# Nanobody mutants against the Obg domain of GTPase Obg

The target is the Obg domain of GTPase Obg from Picosynechococcus sp.

Target sequence: MQFIDHAEIEVIAGKGGDGIVAFRREKYVPAGGPAGGNGGWGGSVIFRAEENLQTLLDFRYARTFKAQDGERGGPNNCTGASGEDLIVDVPCGTVIYDRETDEEIGDLVFHGQIFCVAKGGKGGLGNKHFLSNKNRAPEYALPGLEGEIKQLRLELKLL

Starting nanobody, numbered sequentially along the chain: EVQLVESGGGVVQPGGSLRLSCAASGFTLGPYTMYWYRQAAGIERELIASIDLRGRTTYVDSVKGRFTISRDNSENTMYLQMNSLRAEDTGLYYCAAKTDRNGIKREYWGQGTLVTVSS

Folding the sequences together gives this model.
């Protein structure tokens, strides 16, 4: 039986989806009212303590964990779907360090305890968001934001 | 057998309230994000609310402030409290559970419970 009590990994949260530029189609108006939807949020990377895991051995073979990106917005005010969170099981007693700052950022002690190690990016705003008295036909939208990317060191503590 | 079962649907007048339940059997809800969808006759099923494993909620604009999603992992059940119901809320309401654990995706759906809002 192999026992591994240290691992180094990369976690990549999903990017937010872009907002879009869209307009309602009307015969008598060259550019109908704005109708571009927002992008969805990117998925987060979440650690979950699992009592049936006793070692960090699985992290010897899987070193990069990426959550799903959010989808871009759609026409007719349609918000893009958010990306799914990625759950990564770790043994109870796992402590999480940021490798770049050497700072402890989380400590997972009890079965079922969760910790968000990388937050997904916010979805971008569609052009419908920018309708105002000064701009009745906005021709721009905001892109989605990048999700967090972190280099982590995991350590398993004996209790 | 793995299943999700909705209950609590029925007929209610505009302005009324209903509480839907979604009970899981054969698996534990804890690591799942839970969703409520609704489907009116002749249109696509739409997501209306979600609650993740951390308890974070999302709502579509048409139900925000009127509907509240919640979960009770000890009862292995999710709920949807629906207040100030309107005729356009009429439809078949489905719950779903989705997870991505260690790259392995699981997705379960209920059969739906009917909500009718009419005078």
């Amino acid at each position: 039986m192999q026992f591994i009590d240290h691992a180094e990994i990369e976690v990549i949260a999903g990017k937010g989806g872009d907002g879009i530029v869209a307009f309602r189609r009307e015969k008598y108006v060259p550019a109908g009212g704005p109708a571009g939807g927002n992008g969805g949020w990117g998925g987060s990377v979440i650690f979950r303590a699992e009592e049936n895991l006793q070692t960090l051995l699985d992290f010897r073979y899987a070193r990069t964990f990426k959550a799903q990106d959010g989808e871009r917005g759609g026409p007719n005010n349609c918000t893009g779907a958010s990306g799914e969170d990625l759950i990564v099981d770790v043994p109870c007693g796992t402590v999480i360090y940021d490798r770049e700052t050497d700072e402890e950022i989380g400590d997972l002690v009890f079965h079922g305890q969760i910790f968000c190690v990388a937050k997904g990016g916010k979805g971008g705003l569609g052009n419908k968001h920018f309708l105002s008295n000064k701009n009745r036909a906005p021709e721009y939208a905001l892109p989605g934001l990048e999700g967090e990317i972190k280099q982590l060191r995991l350590e398993l503590k004996l209790l | 057998e793995v299943q999700l079962v909705e209950s609590g649907g029925g007929v209610v007048q505009p302005g009324g309230s209903l509480r839907l339940s979604c009970a899981a059997s054969g698996f534990t809800l804890g690591p799942y994000t839970m969703y409520w969808y609704r489907q009116a006759a002749g249109i696509e099923r739409e997501l209306i609310a979600s609650i993740d494993l951390r308890g974070r909620t999302t709502y579509v604009d048409s139900v925000k402030g009127r509907f509240t999603i919640s979960r009770d992992n000890s009862e292995n059940t999710m709920y949807l409290q629906m207040n100030s119901l309107r005729a356009e809320d009429t439809g078949l309401y489905y719950c779903a559970a989705k997870t991505d654990r260690n790259g392995i995706k699981r997705e379960y759906w209920g059969q739906g419970t009917l909500v009718t809002v009419s005078s």

All structures and binding effects described here are computed predictions, and none is an experimental measurement.

## 1. Mutant D100T/K105L

The interaction made by D100T/K105L is predicted to be far weaker than that of the template, the best design so far. In the binder's CDR3, Asp100 rests against target Leu86 and forms a backbone hydrogen bond with target Ile87, while Lys105 makes a salt bridge to target Glu84. The mutant has no reliable bound structure, and the two effects cannot be separated here.

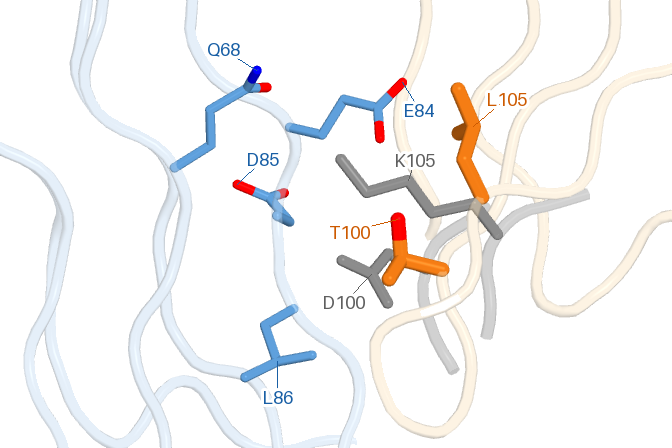
D100T/K105L is laid onto the template's pose near target Glu84 and Leu86, with old side chains gray, new ones orange and target residues blue. The close-ups each come from a single predicted structure, whose polar contacts are dashed; the text follows the consensus of the predictions, so the two can differ.

## 2. Mutant G103A

In essence, G103A sharply reduces predicted binding. Binder Gly103 only grazes target Leu86, yet the alanine mutant cannot be placed with confidence. The loop may need glycine's small size or backbone freedom.

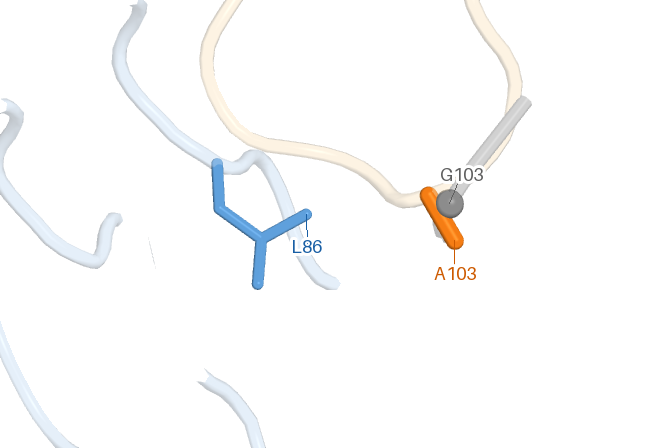
G103A is overlaid on the template's pose beside target Leu86.

## 3. Mutant R101E

If R101E is made, the template is expected to remain by far the better binder. Binder Arg101 forms salt bridges with target Glu50 and Asp89 and lies against target Ile87. Glutamate yields no dependable pose, suggesting that this template cannot afford to lose those pairings.

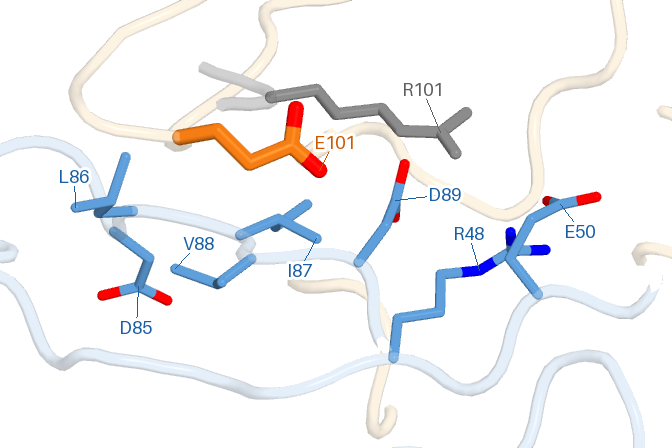
R101E is superimposed on the template's pose near target Arg48, Glu50 and Asp89.

## 4. Mutant D100T

The predicted outcome of D100T is a large loss of binding. Although binder Asp100 sits near the like-charged target Glu84, substituting threonine is enough to leave the pose uncertain, even with Lys105 intact. Branching close to the backbone may disturb the hydrogen bond to target Ile87.

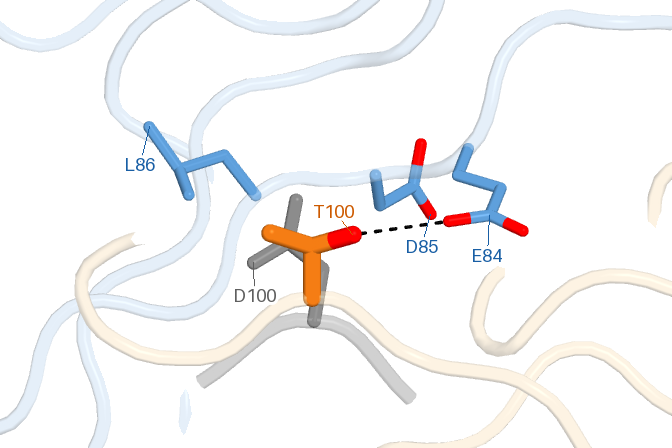
D100T is shown with target Glu84, Asp85 and Leu86.

## 5. Mutant D100F/N102F

Modelled binding with D100F/N102F worsens greatly. Both original residues pair with the backbone of target Ile87, and binder Asn102 also hydrogen bonds to the side chain and backbone of target Asp89. Bulky, nonpolar rings probably suit this arrangement poorly, but no trustworthy complex emerges to show which matters more.

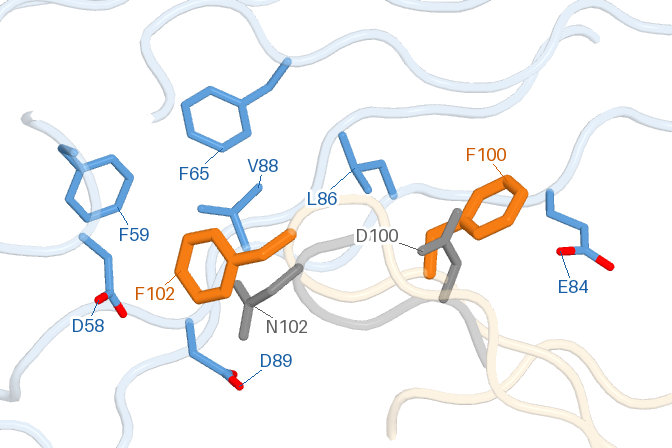
D100F/N102F is shown with target Glu84, Leu86, Val88 and Asp89.

## 6. Mutant R54D/R101E

All told, R54D/R101E is predicted to bind far more weakly. Binder Arg54, in CDR2, contacts target Ile46 and Cys116 and forms a salt bridge with target Asp85, which aspartate might repel. The mutant's placement is unresolved, however, and R101E alone already causes a large loss.

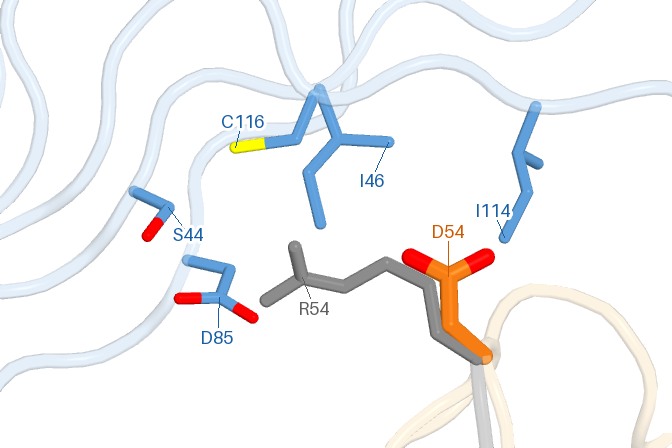
R54D is laid onto the template's pose near target Ile46, Asp85 and Cys116.

## 7. Mutant P31Y

The interaction made by P31Y gains predicted strength over the template. Binder Pro31, in CDR1, merely brushes target Ile87. Tyrosine reaches target Arg48, Gly112 and Ile114 and hydrogen bonds to the Gly112 backbone, so its broad ring and polar tip plausibly add an anchor. P31Y joins the template.

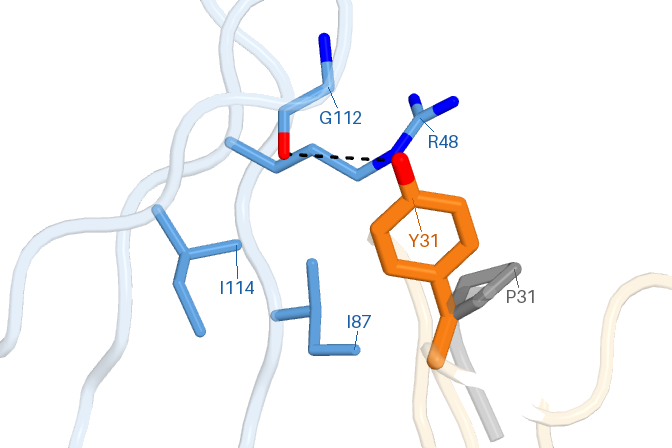
P31Y is shown with target Arg48, Ile87, Gly112 and Ile114.

## 8. Mutant T58D

Essentially, T58D leaves predicted binding as it was. Binder Thr58, in CDR2, has no lasting target contact, and aspartate only skims target Trp41 and Ser82. Binder Tyr31 and Arg101 gain contacts with target Arg48 without evident benefit, and the mutation is not kept.

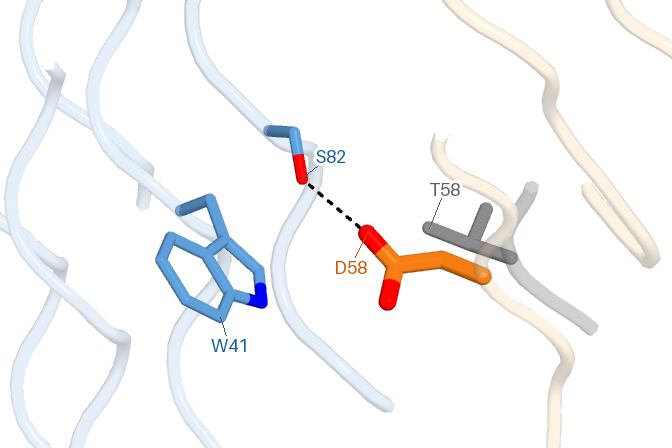
T58D is shown beside target Trp41 and Ser82.

## 9. Mutant L53F/N102L

If L53F/N102L is introduced, the template is predicted to be much the stronger binder. Binder Leu53 nestles against target Ile46 and Ile87, where phenylalanine may be too large. Leucine at 102 cannot reproduce asparagine's side-chain hydrogen bonding to target Asp89. Without a credible pose, either mutation could be responsible.

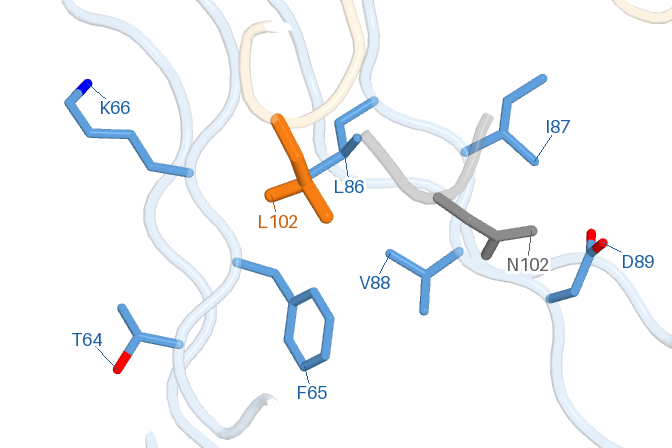
N102L is overlaid on the template's pose near target Ile87, Val88 and Asp89.

## 10. Mutant R54L

The computed outcome of R54L is a large gain in binding. In this template, binder Arg54 contacts target Cys116 but lacks its earlier salt bridge. Leucine keeps the contact and probably suits the nonpolar patch better than an unpaired charge. Binder Arg56 also gains hydrogen bonds to the backbones of target Gly42 and Gly120, and binder Arg101 settles against target Arg48. R54L is carried forward.

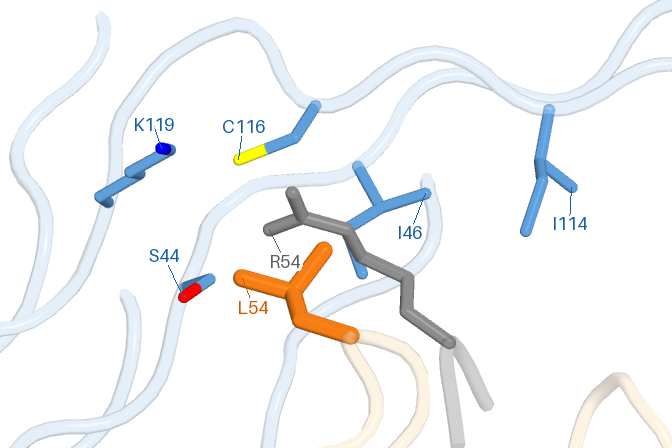
R54L is shown with target Ile46, Ile114 and Cys116.

## 11. Mutant T33N/G103I

Predicted binding with T33N/G103I worsens severely. Binder Thr33 and Gly103 make only glancing contact with target Asp85 and Leu86, respectively, and the mutant has no well-defined pose. The contacts explain little, though G103A suggests that losing glycine could suffice.

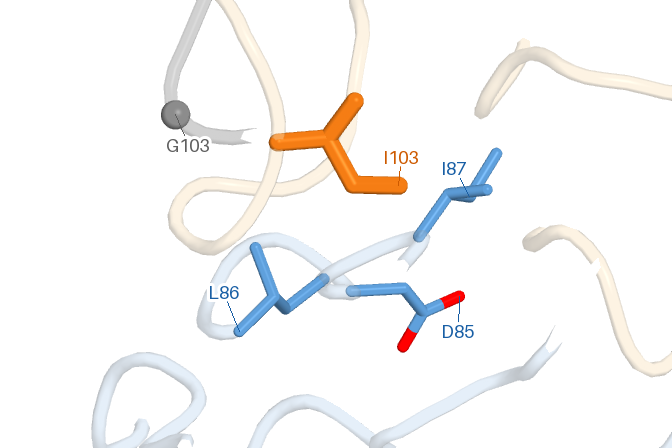
G103I is superimposed on the template's pose near target Asp85, Leu86 and Ile87.

## 12. Mutant D52A/L53I

Overall, D52A/L53I is expected to bind more strongly. Alanine removes a negative charge beside target Asp85, probably easing repulsion, while isoleucine retains leucine's contacts with target Ile46 and Ile87. Binder Leu54 now reaches target Ile46 too, although binder Arg56 loses its hydrogen bonds to the target glycines. Neither mutation can be credited alone, and both enter the template.

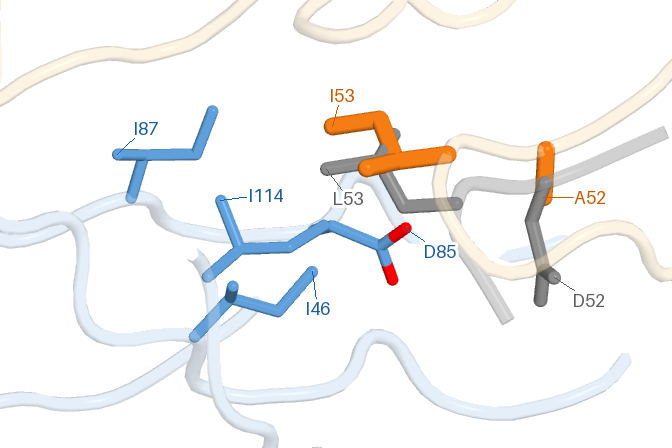
D52A/L53I is shown with target Ile46, Asp85 and Ile87.

## 13. Mutant R101L

The interaction made by R101L roughly keeps the template's predicted strength. Leucine gives up the salt bridges to target Glu50 and Asp89 but lies against target Arg48 and Ile87, and binder Tyr31 gains contact with that isoleucine. Packing may offset the lost charge pairs. The template retains Arg101.

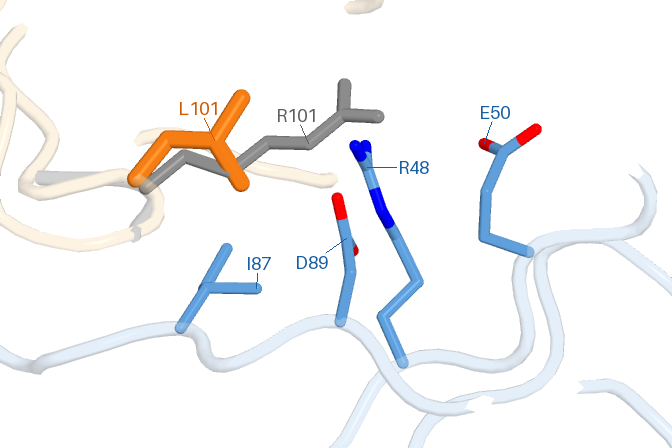
R101L is shown with target Arg48, Glu50, Ile87 and Asp89.

## 14. Mutant N102K

What N102K does is reduce modelled binding. Lysine preserves the backbone bond to target Ile87, meets target Val88 and forms a salt bridge with target Asp58. These apparently fail to repay the lost hydrogen bonds to target Asp89 and the lost bridge between binder Arg101 and target Glu50.

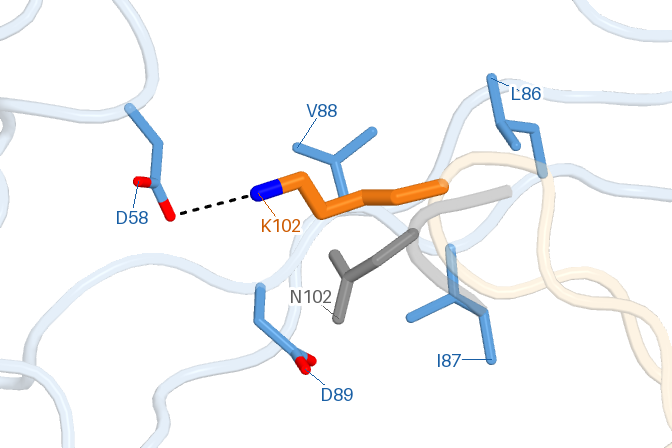
N102K is shown with target Asp58, Ile87, Val88 and Asp89.

## 15. Mutant Y31P

If Y31P is applied, the template is expected to be the better binder. Proline only lightly touches target Arg48 and Ile87, giving up tyrosine's packing and its hydrogen bond to target Gly112. Binder Tyr31 thus appears to matter even after the CDR2 mutations, and it stays.

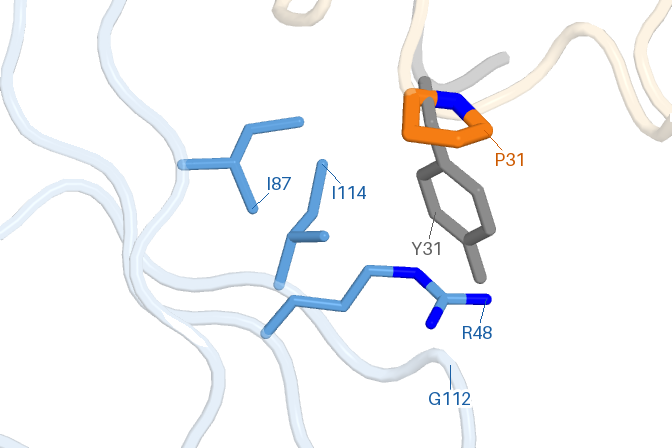
Y31P is shown with target Arg48, Ile87, Gly112 and Ile114.

## 16. Mutant L54I/D100N

The predicted outcome of L54I/D100N is no real change in binding. Isoleucine preserves the contacts with target Ile46 and Cys116. Asparagine keeps the backbone bond to target Ile87 and replaces the like-charge approach to target Glu84 with a hydrogen bond, but loses packing against target Leu86. These effects may cancel, and neither mutation is kept.

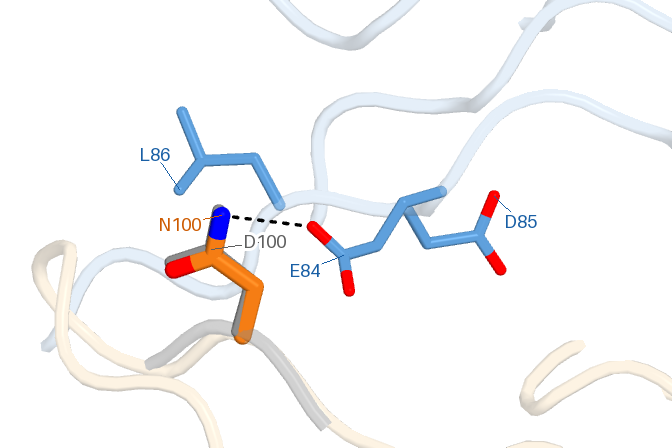
D100N is shown with target Glu84, Asp85 and Leu86.

## 17. Mutant R101E

Predicted binding with R101E holds on the current template. Glutamate exchanges the salt bridges to target Glu50 and Asp89 for one to target Arg48 and still contacts target Ile87. The contrast with mutant 3 suggests that the revised CDR1 and CDR2 now support the complex well enough to allow this exchange. The template is unchanged.

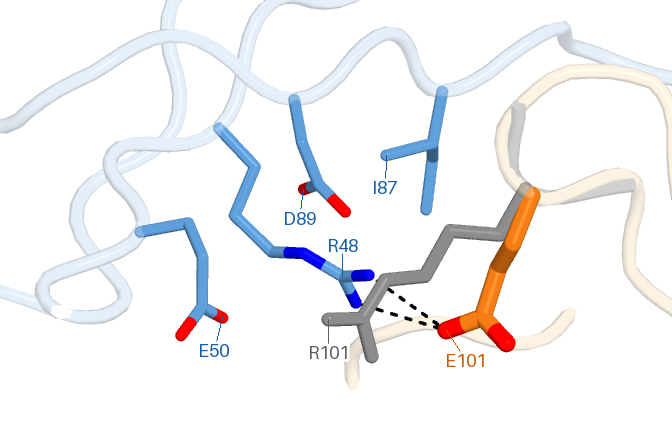
R101E is shown with target Arg48, Glu50, Ile87 and Asp89.

## What the predictions favor

The best design carries P31Y/D52A/L53I/R54L. It has a confidently modelled interface and is predicted to bind far better than the starting nanobody.

Final sequence: EVQLVESGGGVVQPGGSLRLSCAASGFTLGYYTMYWYRQAAGIERELIASIAILGRTTYVDSVKGRFTISRDNSENTMYLQMNSLRAEDTGLYYCAAKTDRNGIKREYWGQGTLVTVSS

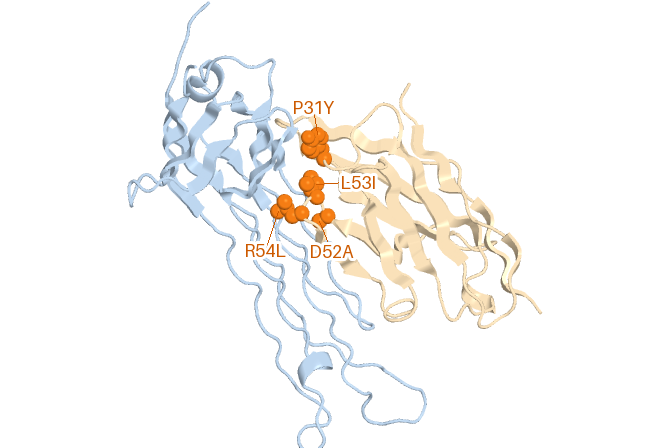
The final complex shows the target in pale blue, the binder in pale orange and the mutated side chains as orange spheres.

The predictions favor a binder that covers the target's nonpolar strand residues. Tyrosine at binder position 31 reaches target Ile114 and bonds to the nearby backbone, while aliphatic side chains at 53 and 54 cover target Ile46, Ile87 and Cys116. A small, neutral residue at 52 appears to suit target Asp85, although alanine is tested only together with Ile53.

In CDR3, the favored design pairs the backbones of residues 100 and 102 with target Ile87. It keeps Asn102 for hydrogen bonding to target Asp89, glycine at 103, and aspartate or possibly asparagine at 100. Binder Lys105 and Asp61 form salt bridges with target Glu84 and Lys128, respectively, but their individual value is untested. Position 101 accepts arginine, leucine or glutamate once the other loops are improved.

The predictions argue against proline at binder position 31, arginine at 54, threonine at 100, and replacing Asn102 or Gly103.